# Designing a minibinder against an anti-sigma F factor antagonist

A binder at this site has to cover a mostly helical surface where hydrophobic side chains lie among small glycines and serines, with charges of both signs close by. The chemical problem is to bury the nonpolar parts while leaving the polar groups with partners or water. The target is the anti-sigma F factor antagonist from Oscillospiraceae, and the binder is an 87-residue helical protein.

Target sequence: MHFNFVIKKNTLIVKIVGELDHHSAGELREQLDSKIITEGISNLVFDLSDLVFMDSSGIGVIIGRYKLIKSLGGEVYIVSTSKNVDKLLSLSGIPDIIKVTKTYEETE

Starting binder: MTIREYLRELKRYARRLARRGYDPLAEAVLRFVDRMAAALEDGEDLSPVAKEQRSRVLRAYIEELDDGDEDQIRVLALLMEIADALQ

All structures are predictions, and effects on binding are inferred from their computed interface scores, not measured. Each design mutates the incumbent, the best binder so far, and is compared with it. Residues belong to the binder unless marked as the target's.

## D67Y

D67Y changes a loop aspartate that forms salt bridges with target R29 and R65, has a backbone hydrogen bond with the former and rests on target G60. Predicted affinity falls, and the starting binder stays the incumbent. Y67 lies against target R29 and G64 and hydrogen-bonds to the glycine's backbone, which probably cannot make up for two lost charge pairs.

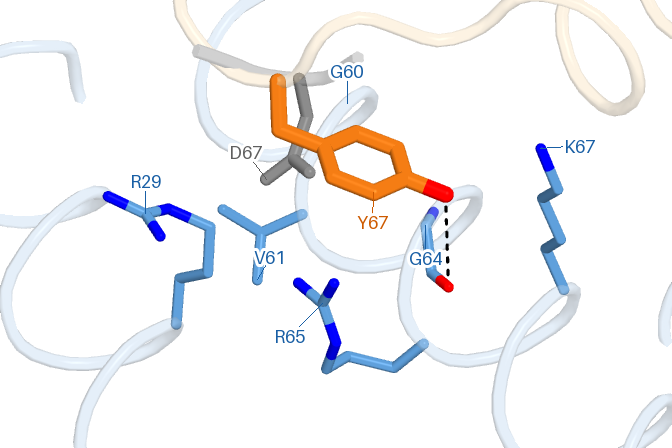
D67Y near target R29, G64 and R65, with the old side chain gray, the new one orange and target residues blue. These views use one predicted model apiece and draw its polar contacts as dashes; the description keeps to bonds found in a majority of the models.

## F32Y and G68R

F32, in helix 2, has no steady target contact, and loop residue G68 only grazes target R29. With F32Y and G68R the modelled interaction gets stronger, making this the incumbent. Y32 stays off the interface, R68 lies against target R29, and M80 gains contact with target L91. Added packing may outweigh the repulsion between the arginines, but neither mutation is tested alone.

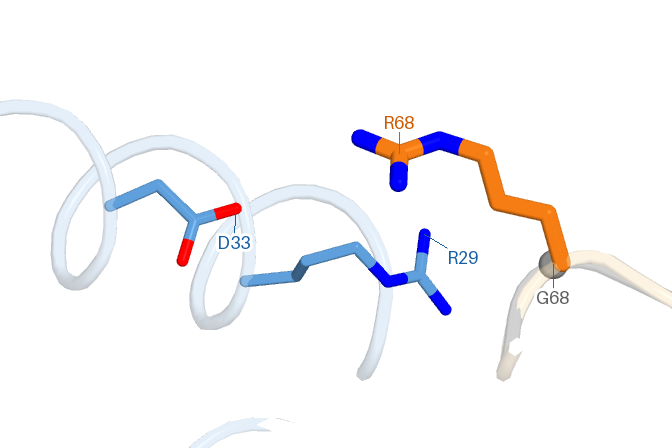
G68R beside target R29 and D33.

## L65I and L76I

Loop residue L65 touches target G60 and I63 and has a backbone hydrogen bond with target K67. L76, in helix 4, leans on target I59. Changing both to isoleucine is far inferior by the score, and the pair is dropped. No reliable binding pose emerges, so contacts cannot show which mutation is responsible.

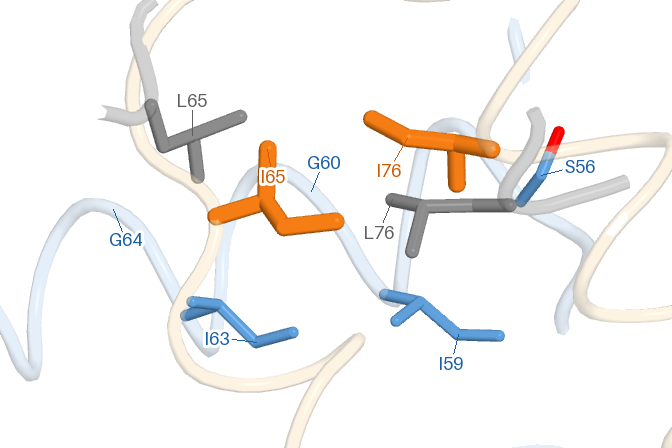
L65I and L76I laid onto the incumbent's pose, near target I59, G60 and I63.

## L76I

L76I alone changes the leucine that meets target I59. Predicted affinity falls sharply, again without a trustworthy pose, so this mutation is enough to account for the previous result and is not kept. Isoleucine is similarly hydrophobic but branches closer to the backbone, which suggests that leucine's shape matters here.

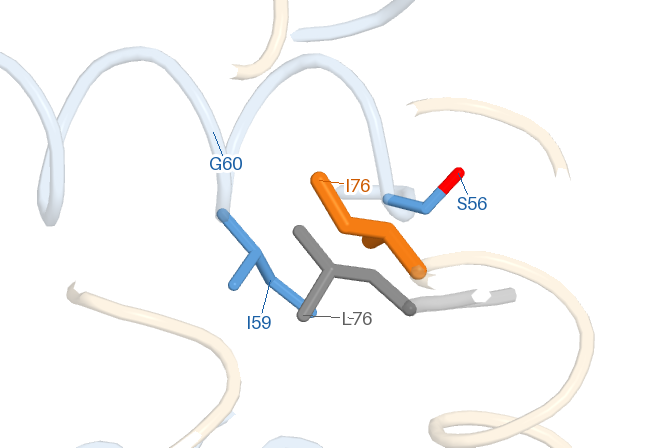
L76I laid onto the incumbent's pose, near target S56, I59 and G60.

## I62A and L76I

I62A trims a helix 3 residue that contacts target Y66 and I97, while L76I again alters the partner of target I59. The pair is predicted to destabilize the complex greatly and is discarded. The pose is uncertain, and since L76I does this by itself, the alanine cannot be judged.

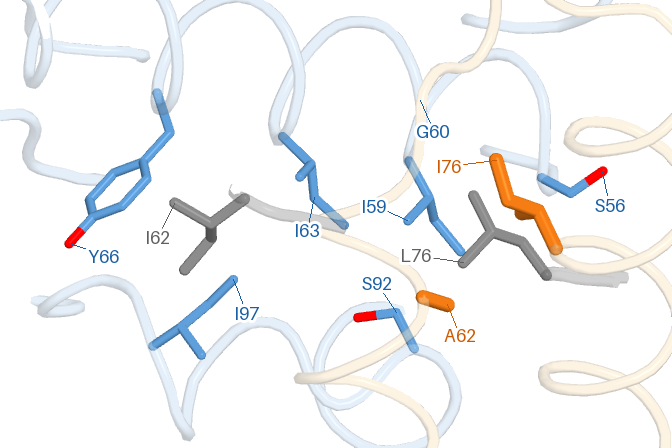
I62A and L76I laid onto the incumbent's pose, near target I59, Y66 and I97.

## I62G and R68L

I62G removes the side chain that meets target Y66 and I97, and R68L replaces the arginine beside target R29. The modelled interaction gets much weaker, so the incumbent stands. G62 only brushes target K67, L68 touches target G60, and L65 loses its backbone hydrogen bond. Lost hydrophobic burial and glycine's flexibility are plausible causes, though R68L may contribute.

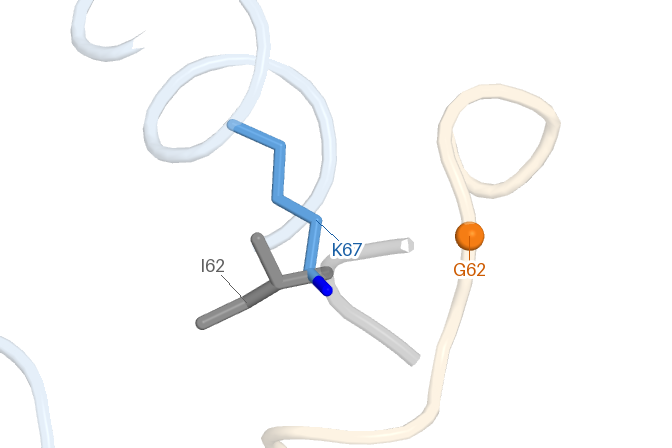
I62G near target K67, with the old binder laid onto the new pose.

## R59F and L76Q

R59, in helix 3, lightly touches target I97, and L76 sits on target I59. Combining R59F with L76Q is far inferior by the score, and neither is retained. The model finds no dependable pose. A polar amide probably suits target I59 poorly, but the phenylalanine's share is unknown.

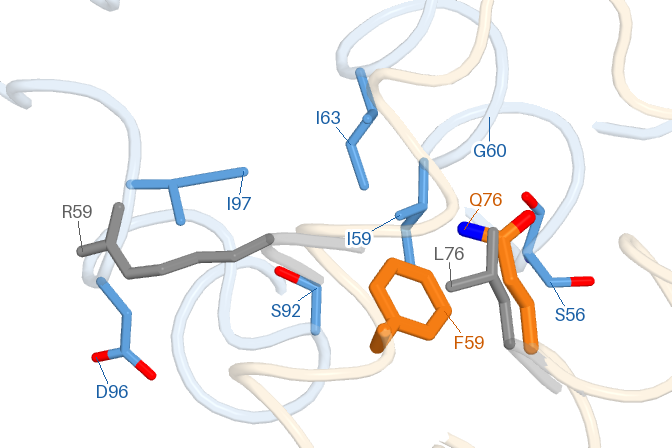
R59F and L76Q laid onto the incumbent's pose, near target I59, D96 and I97.

## I62Y and L65A

I62Y enlarges the residue against target Y66 and I97, while L65A shortens the one against target G60 and I63. Predicted affinity falls, leaving the incumbent in place. Y62 meets target Y66 and K67 but no longer I97, and A65 keeps only its backbone hydrogen bond. Both give up contact with a target isoleucine, a likely cost.

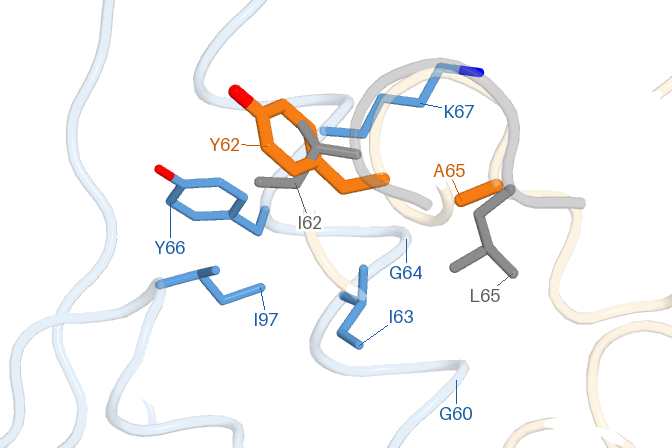
I62Y and L65A among target I63, Y66, K67 and I97.

## L58T and E70I

L58, in helix 3, covers target G93 and I97, whereas E70, in helix 4, has no lasting target contact. L58T with E70I is predicted to destabilize the complex and is set aside. I70 makes no steady contact either. T58 keeps target I97, but both it and R54 lose target G93, perhaps because threonine is too short to fill this spot.

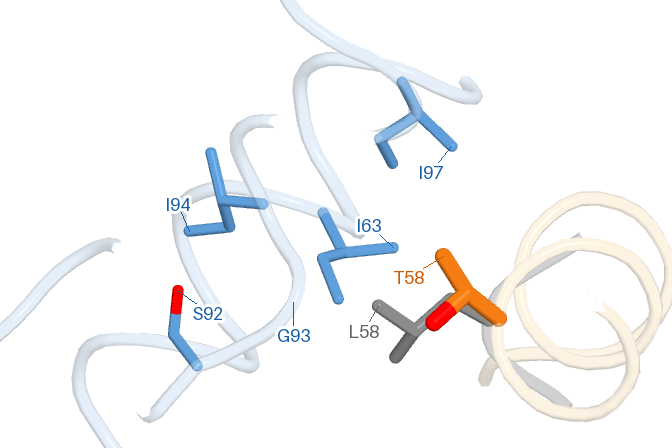
L58T near target G93 and I97.

## Y61L and D84Q

Y61, in helix 3, skims target I63 and K67, and D84, in helix 4, just reaches target L91. The design with Y61L and D84Q is superior by the score and becomes the incumbent. L61 has no steady contact, while Q84 settles against target L91 as M80 leaves it. A neutral amide may suit that leucine better than a carboxylate, though the two mutations are not separated.

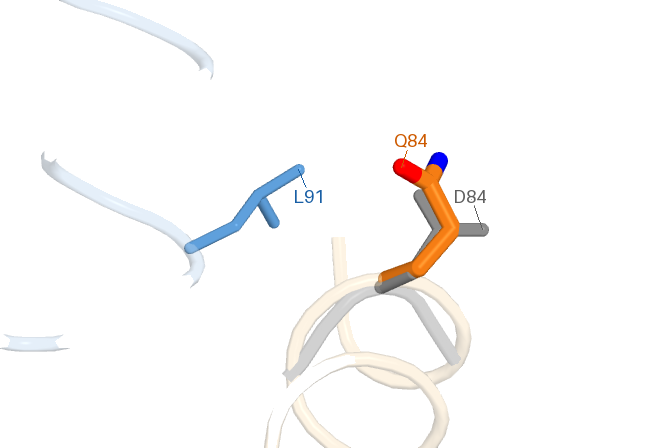
D84Q beside target L91.

## D67P and M80S

D67P replaces the charge partner of target R29 and R65. M80S shortens a helix 4 residue lying on target S56 and I59. Predicted affinity falls steeply, and both are dropped. P67 merely touches target R29, and S80 hydrogen-bonds to the backbone of target L91. That bond seems a poor exchange for the salt bridges and methionine's packing.

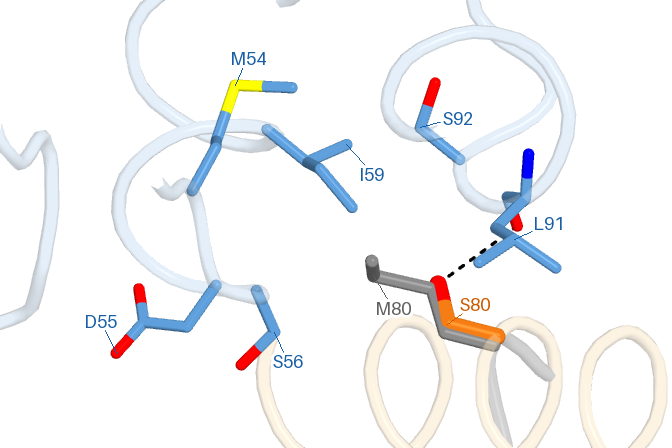
M80S near target S56, I59 and L91.

## R54L and L65H

R54, in helix 3, hydrogen-bonds to the backbone of target S90 and L91, lies along target S92 and G93, and pairs with target D96. L65 contacts target I63 and K67. With R54L and L65H the modelled interaction gets far weaker, so the incumbent remains. Both new residues hardly reach the target, and S55 loses its hydrogen bond to target D96. Leucine cannot supply arginine's polar bonds, but the histidine may also be costly.

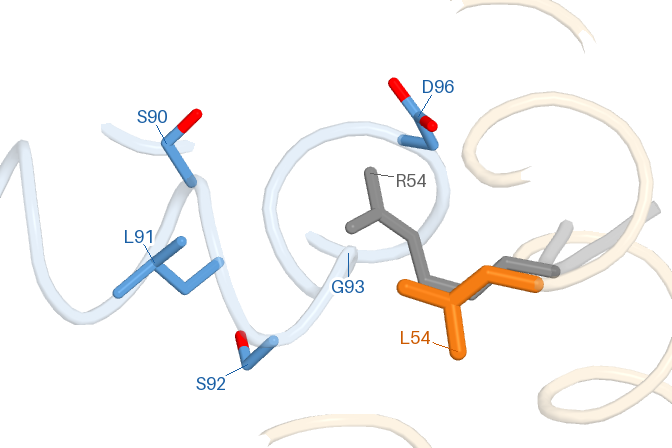
R54L near target S90, L91, G93 and D96.

## D67P

On its own, D67P removes the aspartate that bridges target R29 and R65 and touches target G60. It is predicted to destabilize the complex severely, even with M80 intact, and is not kept. P67 contacts only target R29, R68 slips off that residue, and L65 loses its backbone hydrogen bond. Proline probably distorts the loop as well as removing the charge.

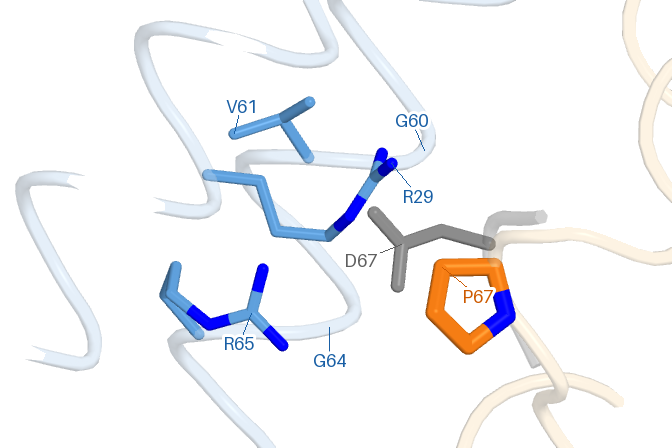
D67P near target R29, G60 and R65.

## I73Q

I73Q changes a helix 4 residue that packs against target S56 and shares a backbone hydrogen bond with it. The design is inferior by the score and goes no further. Q73 bonds to the backbone of target S57 instead, apparently not enough to replace the fit against the neighboring serine.

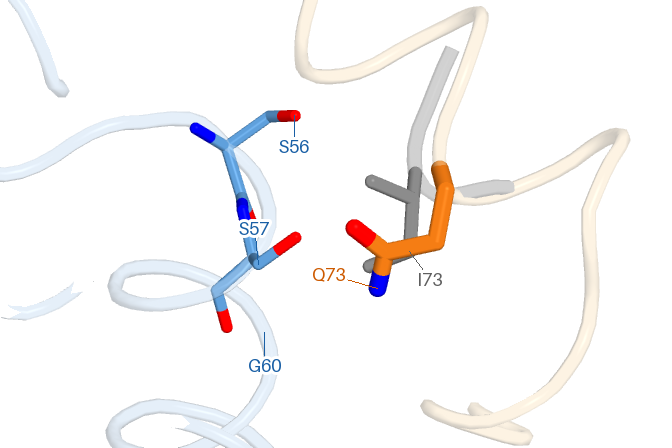
I73Q near target S56, S57 and G60.

## L65I

L65I alone changes the loop leucine that touches target I63 and has a backbone hydrogen bond with target K67. Predicted affinity rises, and this becomes the incumbent. I65 keeps that bond and packs against target G60, I63 and K67, while L76 now reaches target I63 too. Isoleucine's branching seems to tighten this cluster, a benefit that L76I may have masked earlier.

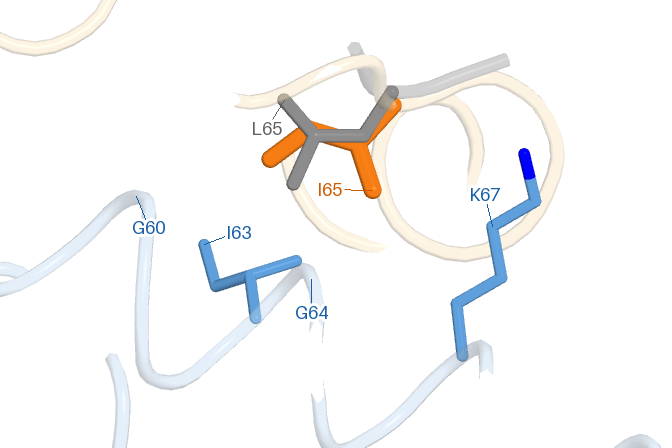
L65I among target G60, I63, G64 and K67.

## R54E and L61M

R54E reverses the charge of the residue bonded to the backbone of target S90 and L91. L61M changes a leucine that now contacts target I63. The modelled interaction gets weaker, and neither is kept. Both new side chains make only glancing contact, and S55 loses target D96, although K51 gains a salt bridge to it. Glutamate cannot donate hydrogen bonds to backbone carbonyls, which may explain part of the loss.

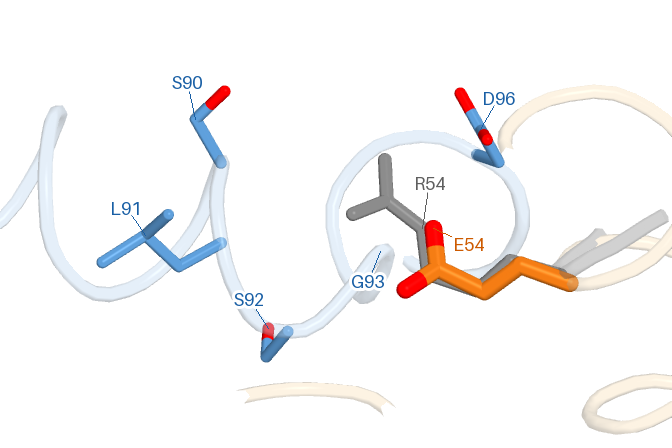
R54E near target S90, L91 and D96.

## D67E and M80H

D67E lengthens the acid paired with target R29 and R65, and M80H replaces the methionine on target S56 and I59. The result is far inferior by the score and is discarded. E67 retains a salt bridge only with target R65, H80 shifts to target L91, and I73 loses its backbone hydrogen bond. Charge alone may not suffice at position 67, though the histidine could be equally responsible.

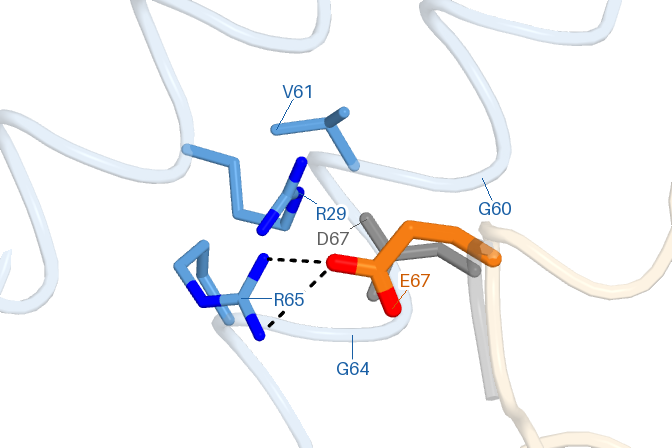
D67E near target R29, V61 and R65.

## L58M and Q87A

L58 contacts target G93 and I97, and the terminal Q87 touches target L91. L58M with Q87A leaves predicted affinity about the same, so the incumbent is retained. M58 keeps both contacts and adds target I63, while A87 loses its hold. R54 trades a backbone hydrogen bond for a salt bridge to target D96. Gains and losses may simply cancel.

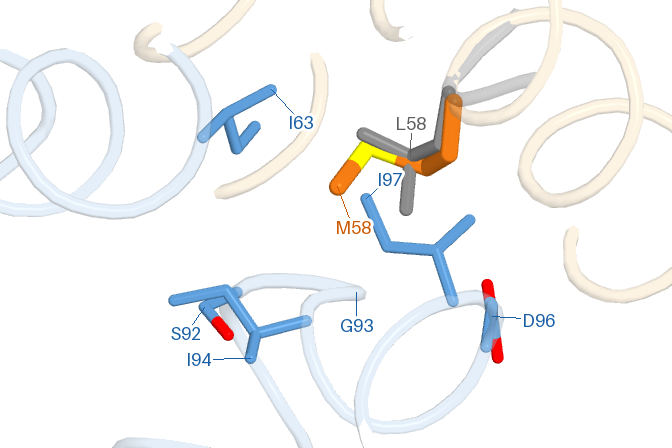
L58M near target I63, G93 and I97.

## R54I and L76Q

R54I replaces the arginine bonded to the backbone of target S90 and L91, and L76Q the leucine against target I59 and I63. Predicted affinity falls a long way, and the pair is dropped. I54 has no steady contact, Q76 hydrogen-bonds to target S56, and S55 and L58 lose their partners. Removing a polar anchor and a hydrophobic one together probably loosens both helices' grip.

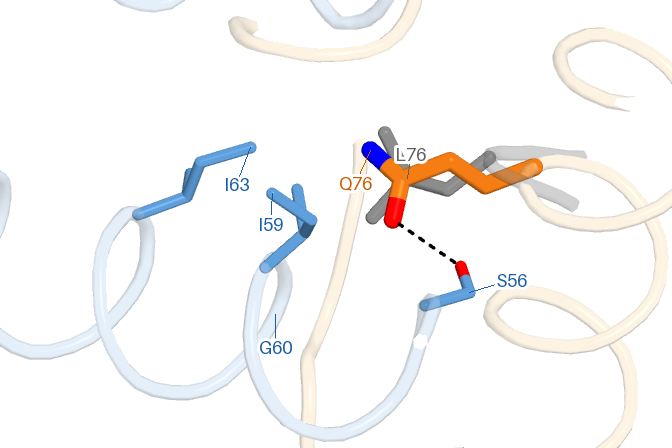
L76Q near target S56, I59 and I63.

## The resulting binder

The best design carries F32Y, Y61L, L65I, G68R and D84Q. It is far superior to the starting binder by the score, and its interface is predicted with confidence.

Final binder: MTIREYLRELKRYARRLARRGYDPLAEAVLRYVDRMAAALEDGEDLSPVAKEQRSRVLRALIEEIDDRDEDQIRVLALLMEIAQALQ

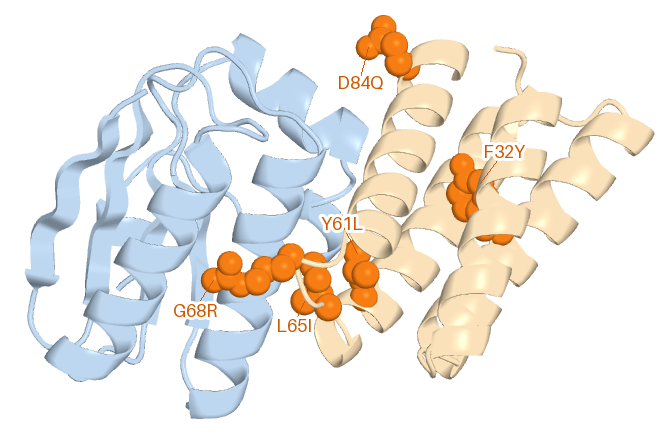
The final complex, with the target pale blue, the binder pale orange and side chains that differ from the start as orange spheres.

## What this target wants

The predictions favor a hydrophobic center over target I59, I63, Y66 and I97. Single mutations support leucine at 76, isoleucine at 65 and, against target S56, isoleucine at 73. Paired mutations suggest, less firmly, keeping I62 and M80, with leucine or methionine at 58.

Around that center, the models favor aspartate at 67 to pair with target R29 and R65, since every replacement loses at least one salt bridge. They also appear to favor arginine at 54 for the backbone of target S90 and L91, though it is only changed in pairs. Y32, L61, R68 and Q84 accompany predicted gains without earning individual credit.

The predictions argue against proline or tyrosine at 67, against trading packed hydrophobic side chains for small or polar ones, and against treating leucine and isoleucine as interchangeable. The same swap strengthens the modelled interaction at 65 and greatly weakens it at 76.